Designing a minibinder against a Deinococcus tautomerase family protein

The target is a tautomerase family protein from Deinococcus, possibly a single domain of it. Its site combines strand residues at and near the N-terminus with surrounding loops and short stretches of helix.

Target sequence: MLHVKIYGHAEFIAVRRQQVSDAIQRAGVQELGLPEAGRSHRFLGLDGADFIHPDDRGAAHLIVEIHVMGGRTDRALRAYLLALQAALEDYAGVAPNDLDVILLETPPARWSVRGHIGDDLTLPPEVTR

The starting design is a helical minibinder of 63 residues: MSERLFRLLRELFEDVSLEQIKMIYYDVAMSAIEAGGMSEEEIAREVVRALERYRREAEEEAR

Predicted structure:
């Protein structure tokens, strides 16, 4: 379960948002075993005055904040970060120097999605059909 | 998730704690709730796939 916020230069986001979204999804499926269906990616394209960063960052600079449900090993999360970095470079042209990623692990009991608390072991039939 | 599914998962994944099985289930179930259109069988298959991945990662980390 991933909820993702992607901050970047508005012009880059306008051209590359689909490739960025696909890279994030692919890395999650590959390294975290997430289902291929469904994604929650929110893009925030910033004008230069609203996006203060070091001078050595280029037009493809992204800050990616990822809410991830707990329960993976440190090794799996590290592999995910590396796979995400590689996928963003390969799919969207975001070099490692332009990419910042922050993982925010949140316990299942602190998620509410479509009115369902994340540690509920019972799925309502209308949601799964 | 049915009690039968939990018993099956514990038999298939004897080396994985019940707590960890639940954590993986919660994650897959919430992903299915978000996306919609997944059956209970599809969710169970995704849970098995995710637990297989977790087992491999945990074994490699222990080396």
């Amino acid at each position: 379960m991933l909820h993702v916020k992607i901050y970047g230069h508005a012009e880059f986001i306008a051209v590359r948002r689909q490739q960025v979204s696909d890279a994030i999804q692919r890395a999650g499926v590959q390294e975290l075993g997430l289902p291929e269906a469904g994604r929650s990616h929110r893009f925030l394209g910033l004008d230069g005055a609203d996006f203060i960063h070091p001078d050595d960052r280029g037009a493809a600079h992204l800050i990616v904040e990822i809410h991830v449900m707990g329960g993976r090993t440190d090794r799996a999360l590290r592999a995910y970060l590396l796979a995400l970095q590689a996928a963003l470079e390969d799919y969207a042209g975001v070099a490692p120097n332009d990419l910042d990623v922050i993982l925010l692990e949140t316990p299942p009991a602190r998620w509410s999605v479509r009115g369902h608390i994340g540690d509920d072991l019972t799925l309502p039939p209308e949601v799964t059909r | 998730m049915s009690e039968r599914l939990f018993r099956l998962l514990r038999e298939l994944f004897e080396d994985v704690s019940l707590e960890q099985i639940k954590m993986i289930y919660y994650d897959v179930a919430m992903s299915a709730i978000e996306a919609g259109g997944m059956s209970e069988e599809e969710i169970a298959r995704e849970v098995v796939r995710a637990l297989e991945r977790y087992r491999r990662e945990a074994e490699e980390e222990a080396r």

Nothing here is measured: both the structures and the effects on binding are computed predictions.

At the start, the binder's second helix lies across target M1, M69 and the loop region from P108 onward, while its third helix runs past target Q30 to P35 and reaches R75. Each variant is compared with the reference, the best design so far, and a replacement is carried forward only if it scores above that reference.

1. E to N at position 60 leaves predicted binding about the same. Binder E60, on the third helix, rests against target R75 and forms a salt bridge with it. Asparagine keeps the contact without the charge, which suggests that this salt bridge adds little.

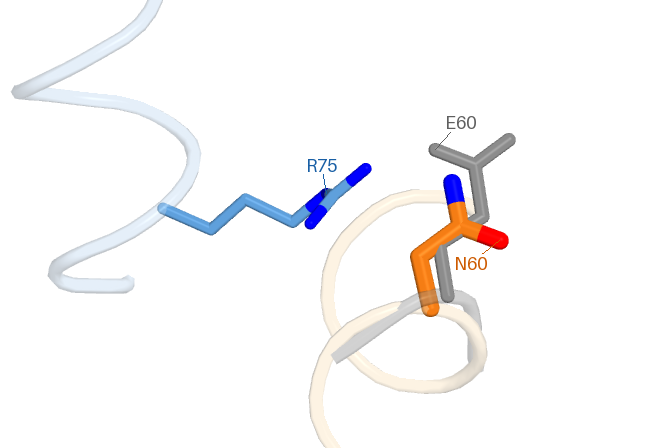
E to N at position 60, with the old side chain in gray, the new one in orange and target R75 in blue. In every panel, a dashed line is a polar contact in that particular model; the description keeps to bonds found in a majority of the models.

2. Y to V at position 26 scores level with the reference. The tyrosine, on the second helix, lies against target P108, D119 and L121. Valine still reaches P108 and L121 and trades D119 for G118, while binder M30 picks up target W111 and L121, perhaps making up for the missing ring.

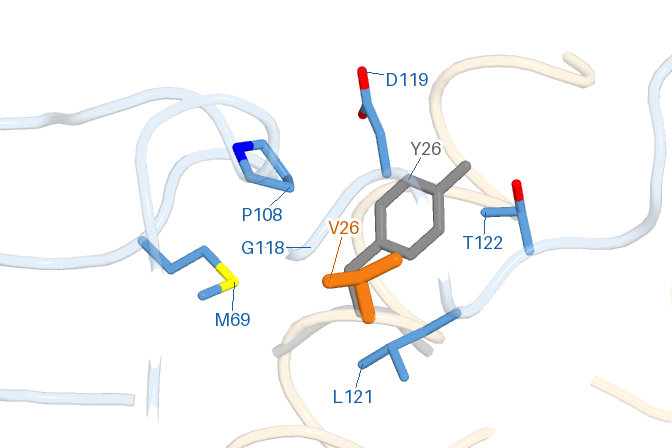
Y to V at position 26, with target P108, G118, D119 and L121.

3. E to I at position 34 is predicted to weaken binding. Binder E34, late in the second helix, touches target M1 and hydrogen-bonds to H3 and S40. The variant cannot be placed reliably on the target, but an isoleucine side chain forms no hydrogen bonds, a likely reason for the loss.

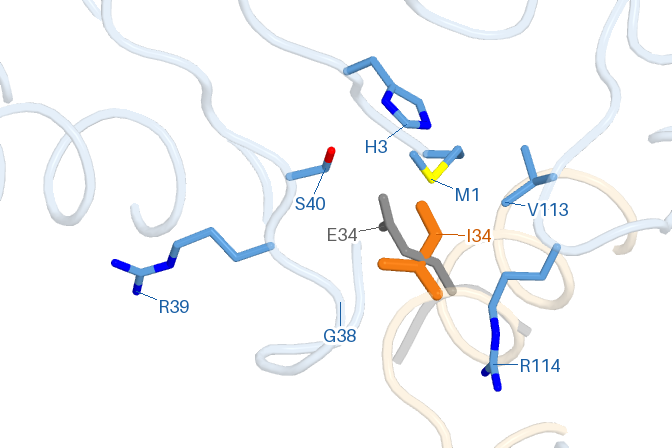
E to I at position 34, with target M1, H3 and S40.

4. V to A at position 47 makes no appreciable difference to predicted binding. Neither side chain has a lasting contact with the target, so this third-helix position appears to tolerate trimming.

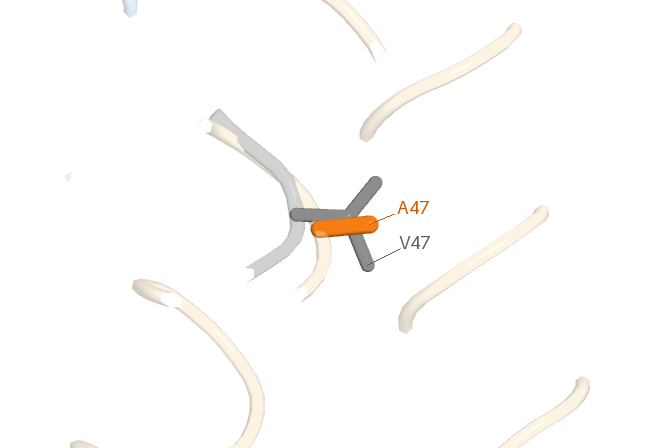
V to A at position 47, with no target residue near enough to draw.

5. E to W at position 60 scores about even with the reference. Tryptophan lies against target R75 but gives up the salt bridge. With a small amide and a large ring both tolerated, the position seems to need neither a negative charge nor a particular size.

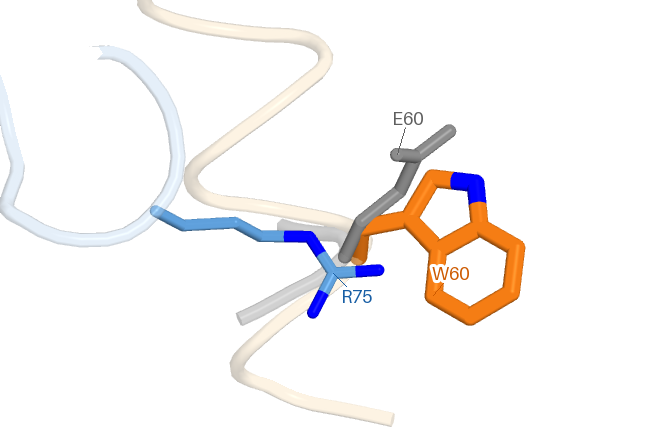
E to W at position 60, beside target R75.

6. M to A at position 23 is predicted to boost binding, and the variant becomes the reference. On the second helix, methionine touches target G70, G71 and P108, whereas alanine touches only G71. Elsewhere, binder V28 gains target P35 and binder E34 gains target V113. A small side chain may let the helix settle better against the glycine pair.

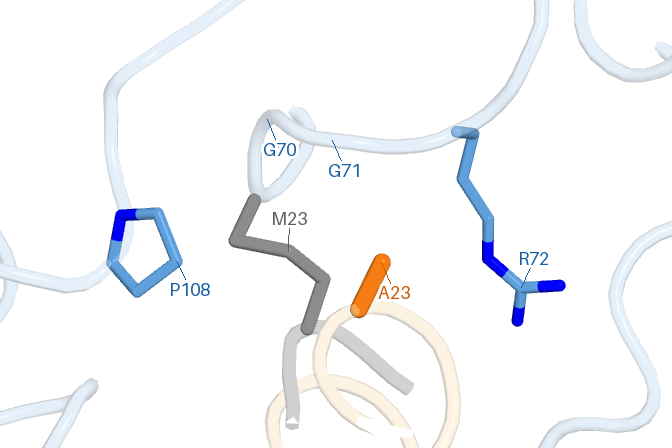
M to A at position 23, with target G70, G71 and P108.

7. Q to R at position 20 brings a large predicted loss. Binder Q20, early in the second helix, hydrogen-bonds to the backbone of target G71 and touches T73. The variant has no dependable bound structure. Arginine may be unable to reproduce that bond, and its charge could be unwelcome near target R72.

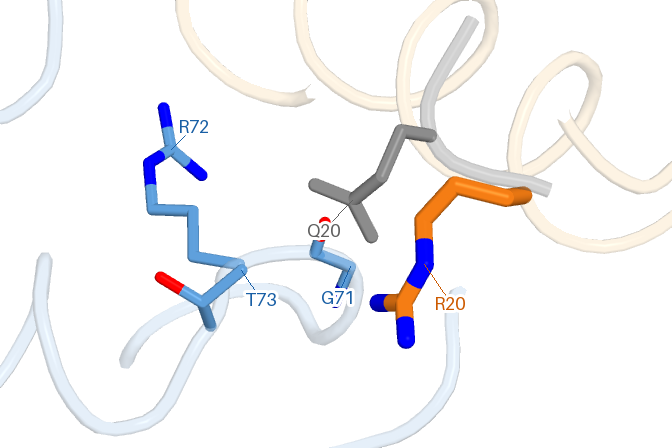
Q to R at position 20, with target G71, R72 and T73.

8. Y to R at position 54 scores far below the reference. This third-helix tyrosine only grazes target T73, and the variant's placement is uncertain, so the contacts do not explain a drop of this size.

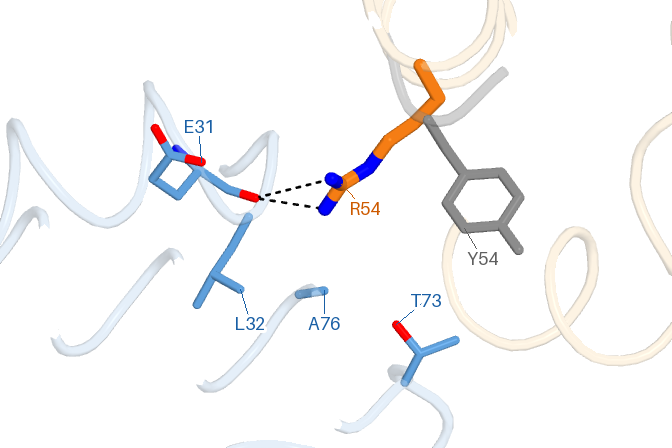
Y to R at position 54, with target E31, L32, T73 and A76.

9. Y to I at position 26 is predicted to diminish binding. Isoleucine keeps target P108 but exchanges D119 and L121 for M69 and G118, and binder S31 loses a hydrogen bond to the backbone of target M1. Since valine is tolerated, losing the ring cannot be the whole explanation. Isoleucine's shape may shift the helix unfavorably.

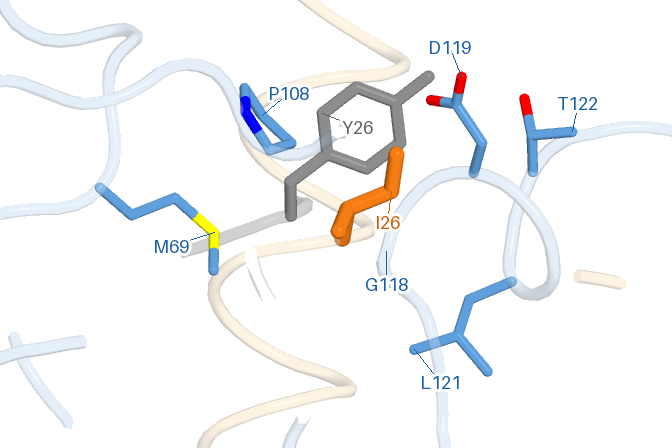
Y to I at position 26, with target M69, P108, G118 and L121.

10. V to F at position 28 is predicted to weaken binding sharply. Valine, midway along the second helix, sits against target P35. No trustworthy arrangement emerges for the variant, but a phenyl ring may be too bulky to fit comfortably beside this loop.

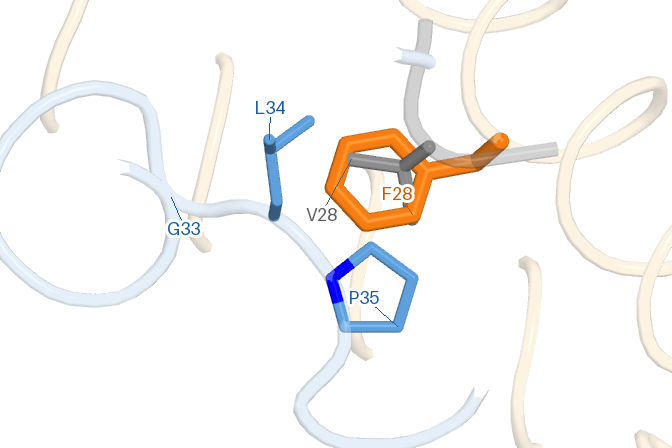
V to F at position 28, with target G33, L34 and P35.

11. I to K at position 24 gives a large predicted loss. The second-helix isoleucine leans on target R72. Lysine instead hydrogen-bonds to the backbone of target G71, while binder A23 and V28 lose their contacts with target G71 and P35. A positive charge near R72 plausibly costs more than the new bond returns.

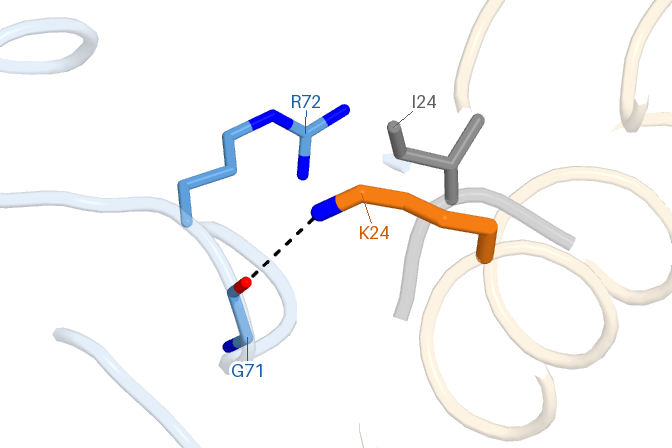
I to K at position 24, with target G71 and R72.

12. I to P at position 24 also scores far below the reference. The modelled complex is too uncertain to show what replaces the contact with target R72. Proline lacks the backbone NH that helical hydrogen bonding requires, so it probably distorts the second helix.

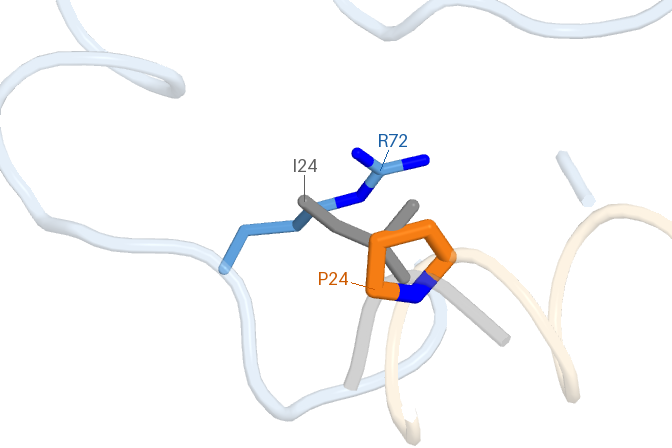
I to P at position 24, beside target R72.

13. M to K at position 30 is predicted to diminish binding greatly. Binder M30 reaches from the second helix into a largely nonpolar patch of target M1, M69, V113, H116 and G118. The variant finds no convincing placement, consistent with the cost of burying a charge there.

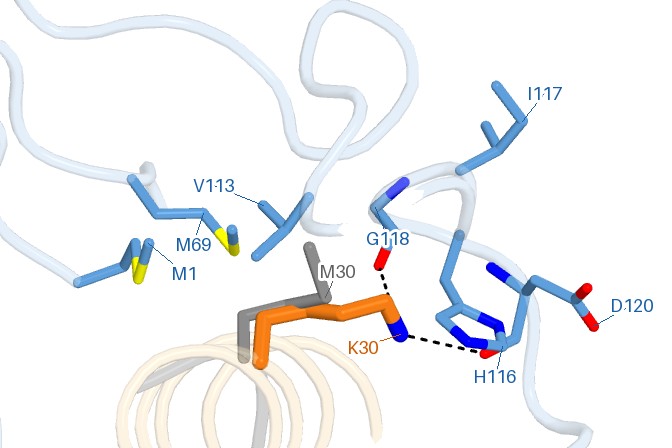
M to K at position 30, with target M1, M69, V113, H116 and G118.

14. Q to H at position 20 produces a steep predicted loss. Histidine keeps the contact with target T73 but loses the hydrogen bond to the G71 backbone. Together with the arginine result, this suggests that glutamine's reach and amide geometry suit this loop particularly well.

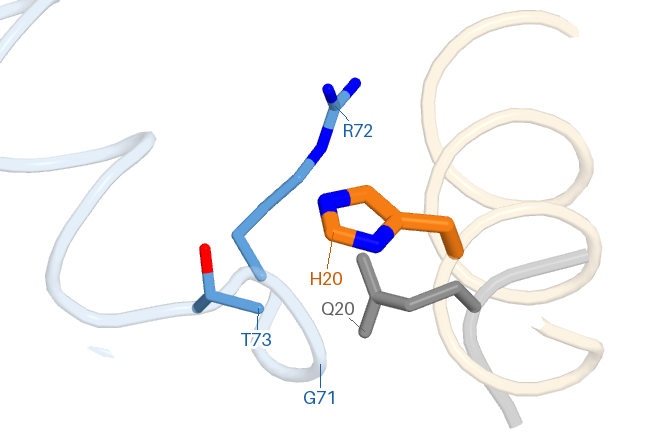
Q to H at position 20, with target G71, R72 and T73.

15. A to M at position 50 scores far below the reference. Alanine, on the third helix, sits against target G33. Methionine touches both G33 and L32, but binder V28 loses target P35. The longer side chain may crowd a place where helix and target need to approach closely.

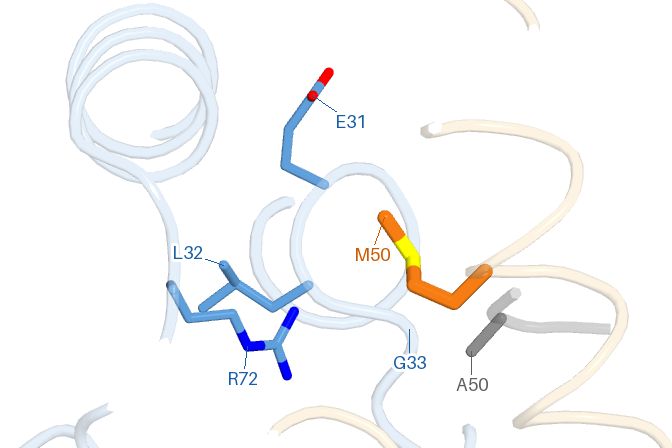
A to M at position 50, with target E31, L32, G33 and R72.

16. I to T at position 24 is predicted to strengthen binding, and T24 joins A23 in the new reference. Threonine gives up the contact with target R72 and makes no persistent one of its own. However, binder D27 gains packing against target M1, binder I33 gains target V113, and binder R49 hydrogen-bonds to the backbone of target V29. The benefit may be indirect, with a small, uncharged residue letting other side chains seat better.

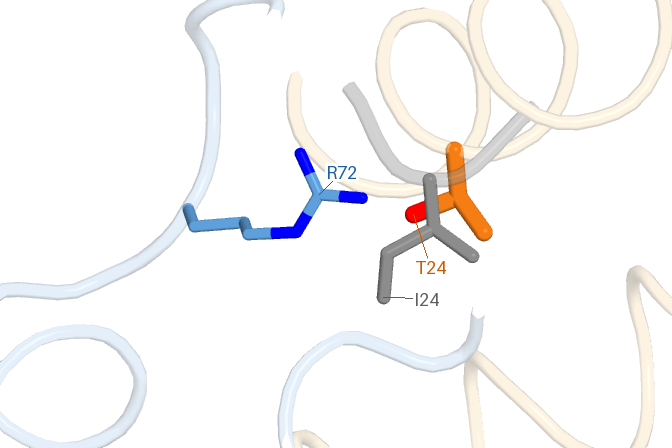
I to T at position 24, beside target R72.

17. V to F at position 28, now alongside T24, gives a predicted loss. Valine only brushes target P35 in this reference. Phenylalanine reaches target G33, but binder D27, I33 and A35 lose their packing against target M1, V113 and A37, respectively. The drop is milder than before, though the ring again seems too bulky.

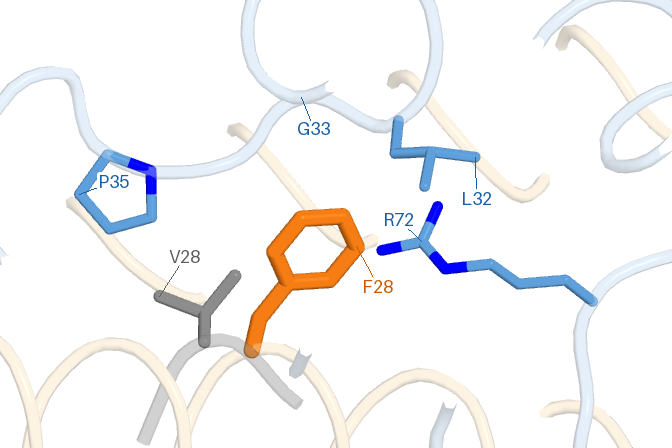
V to F at position 28, with target L32, G33, P35 and R72.

18. R to E at position 49 is predicted to weaken binding severely. From the third helix, arginine hydrogen-bonds to the backbone of target V29, G33 and L34, while glutamate makes no stable contact. Backbone carbonyls need hydrogen-bond donors, which a carboxylate lacks, and this probably explains the loss.

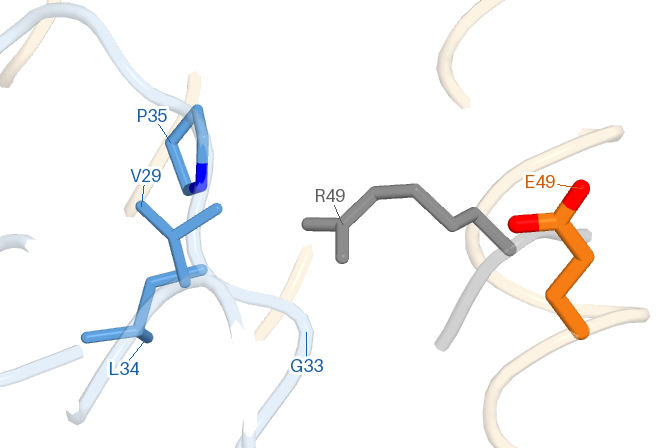
R to E at position 49, with target V29, G33, L34 and P35.

19. E to K at position 34 scores far below the reference. Lysine still touches target M1 and bonds to S40, and it adds V113 and hydrogen bonds to the backbone of L2 and G38. It loses the bond to target H3, however. As isoleucine also scores lower, this spot seems to prefer an acidic hydrogen-bond acceptor.

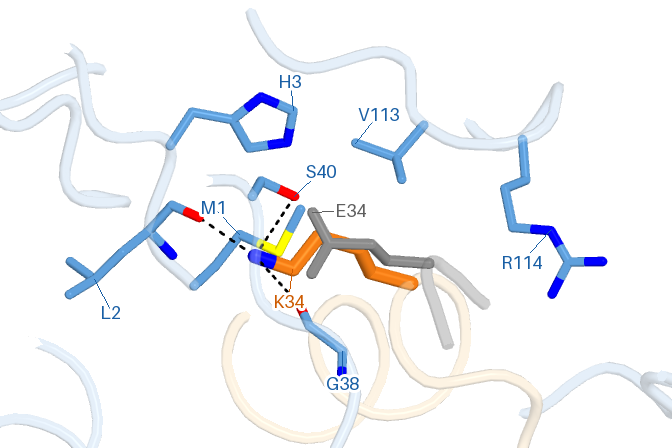
E to K at position 34, with target M1, L2, H3, G38 and S40.

The best design overall is variant 16, which carries M to A at position 23 and I to T at position 24. It scores far above the starting design, and its interface is predicted with confidence.

Final sequence: MSERLFRLLRELFEDVSLEQIKATYYDVAMSAIEAGGMSEEEIAREVVRALERYRREAEEEAR

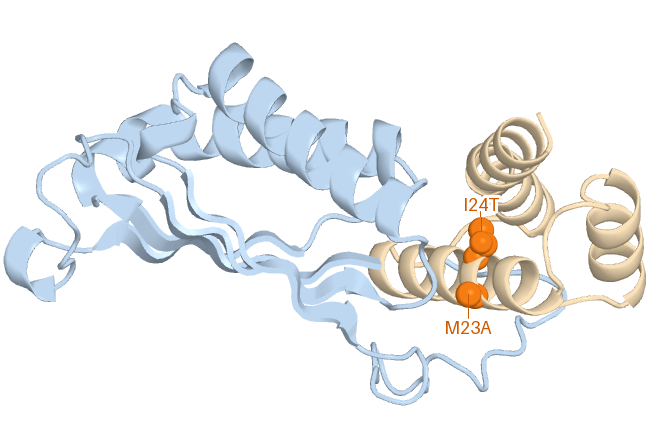
The whole final complex, with the target in pale blue, the binder in pale orange and the side chains that differ from the start as orange spheres.

On the binder's second helix, the predictions favor a nonpolar methionine at position 30 against target M1, M69 and V113, flanked by well-matched polar groups: glutamine at 20 for the target's G71 backbone, and glutamate at 34 for its H3 and S40. On the third helix, they favor arginine at 49 for the backbone around target G33, and tyrosine over arginine at 54. Binder D27 pairs with target R72 and binder I33 lies against target V113 and R114, though no variant tests either.

Small side chains are favored at binder positions 23, 24 and 50. Position 26 accepts tyrosine or valine better than isoleucine, while 47 and 60 tolerate the replacements tried. The predictions argue against extra bulk at 28 or 50, proline at 24, a negative charge at 49, and a positive charge at 20, 24, 30, 34 or 54.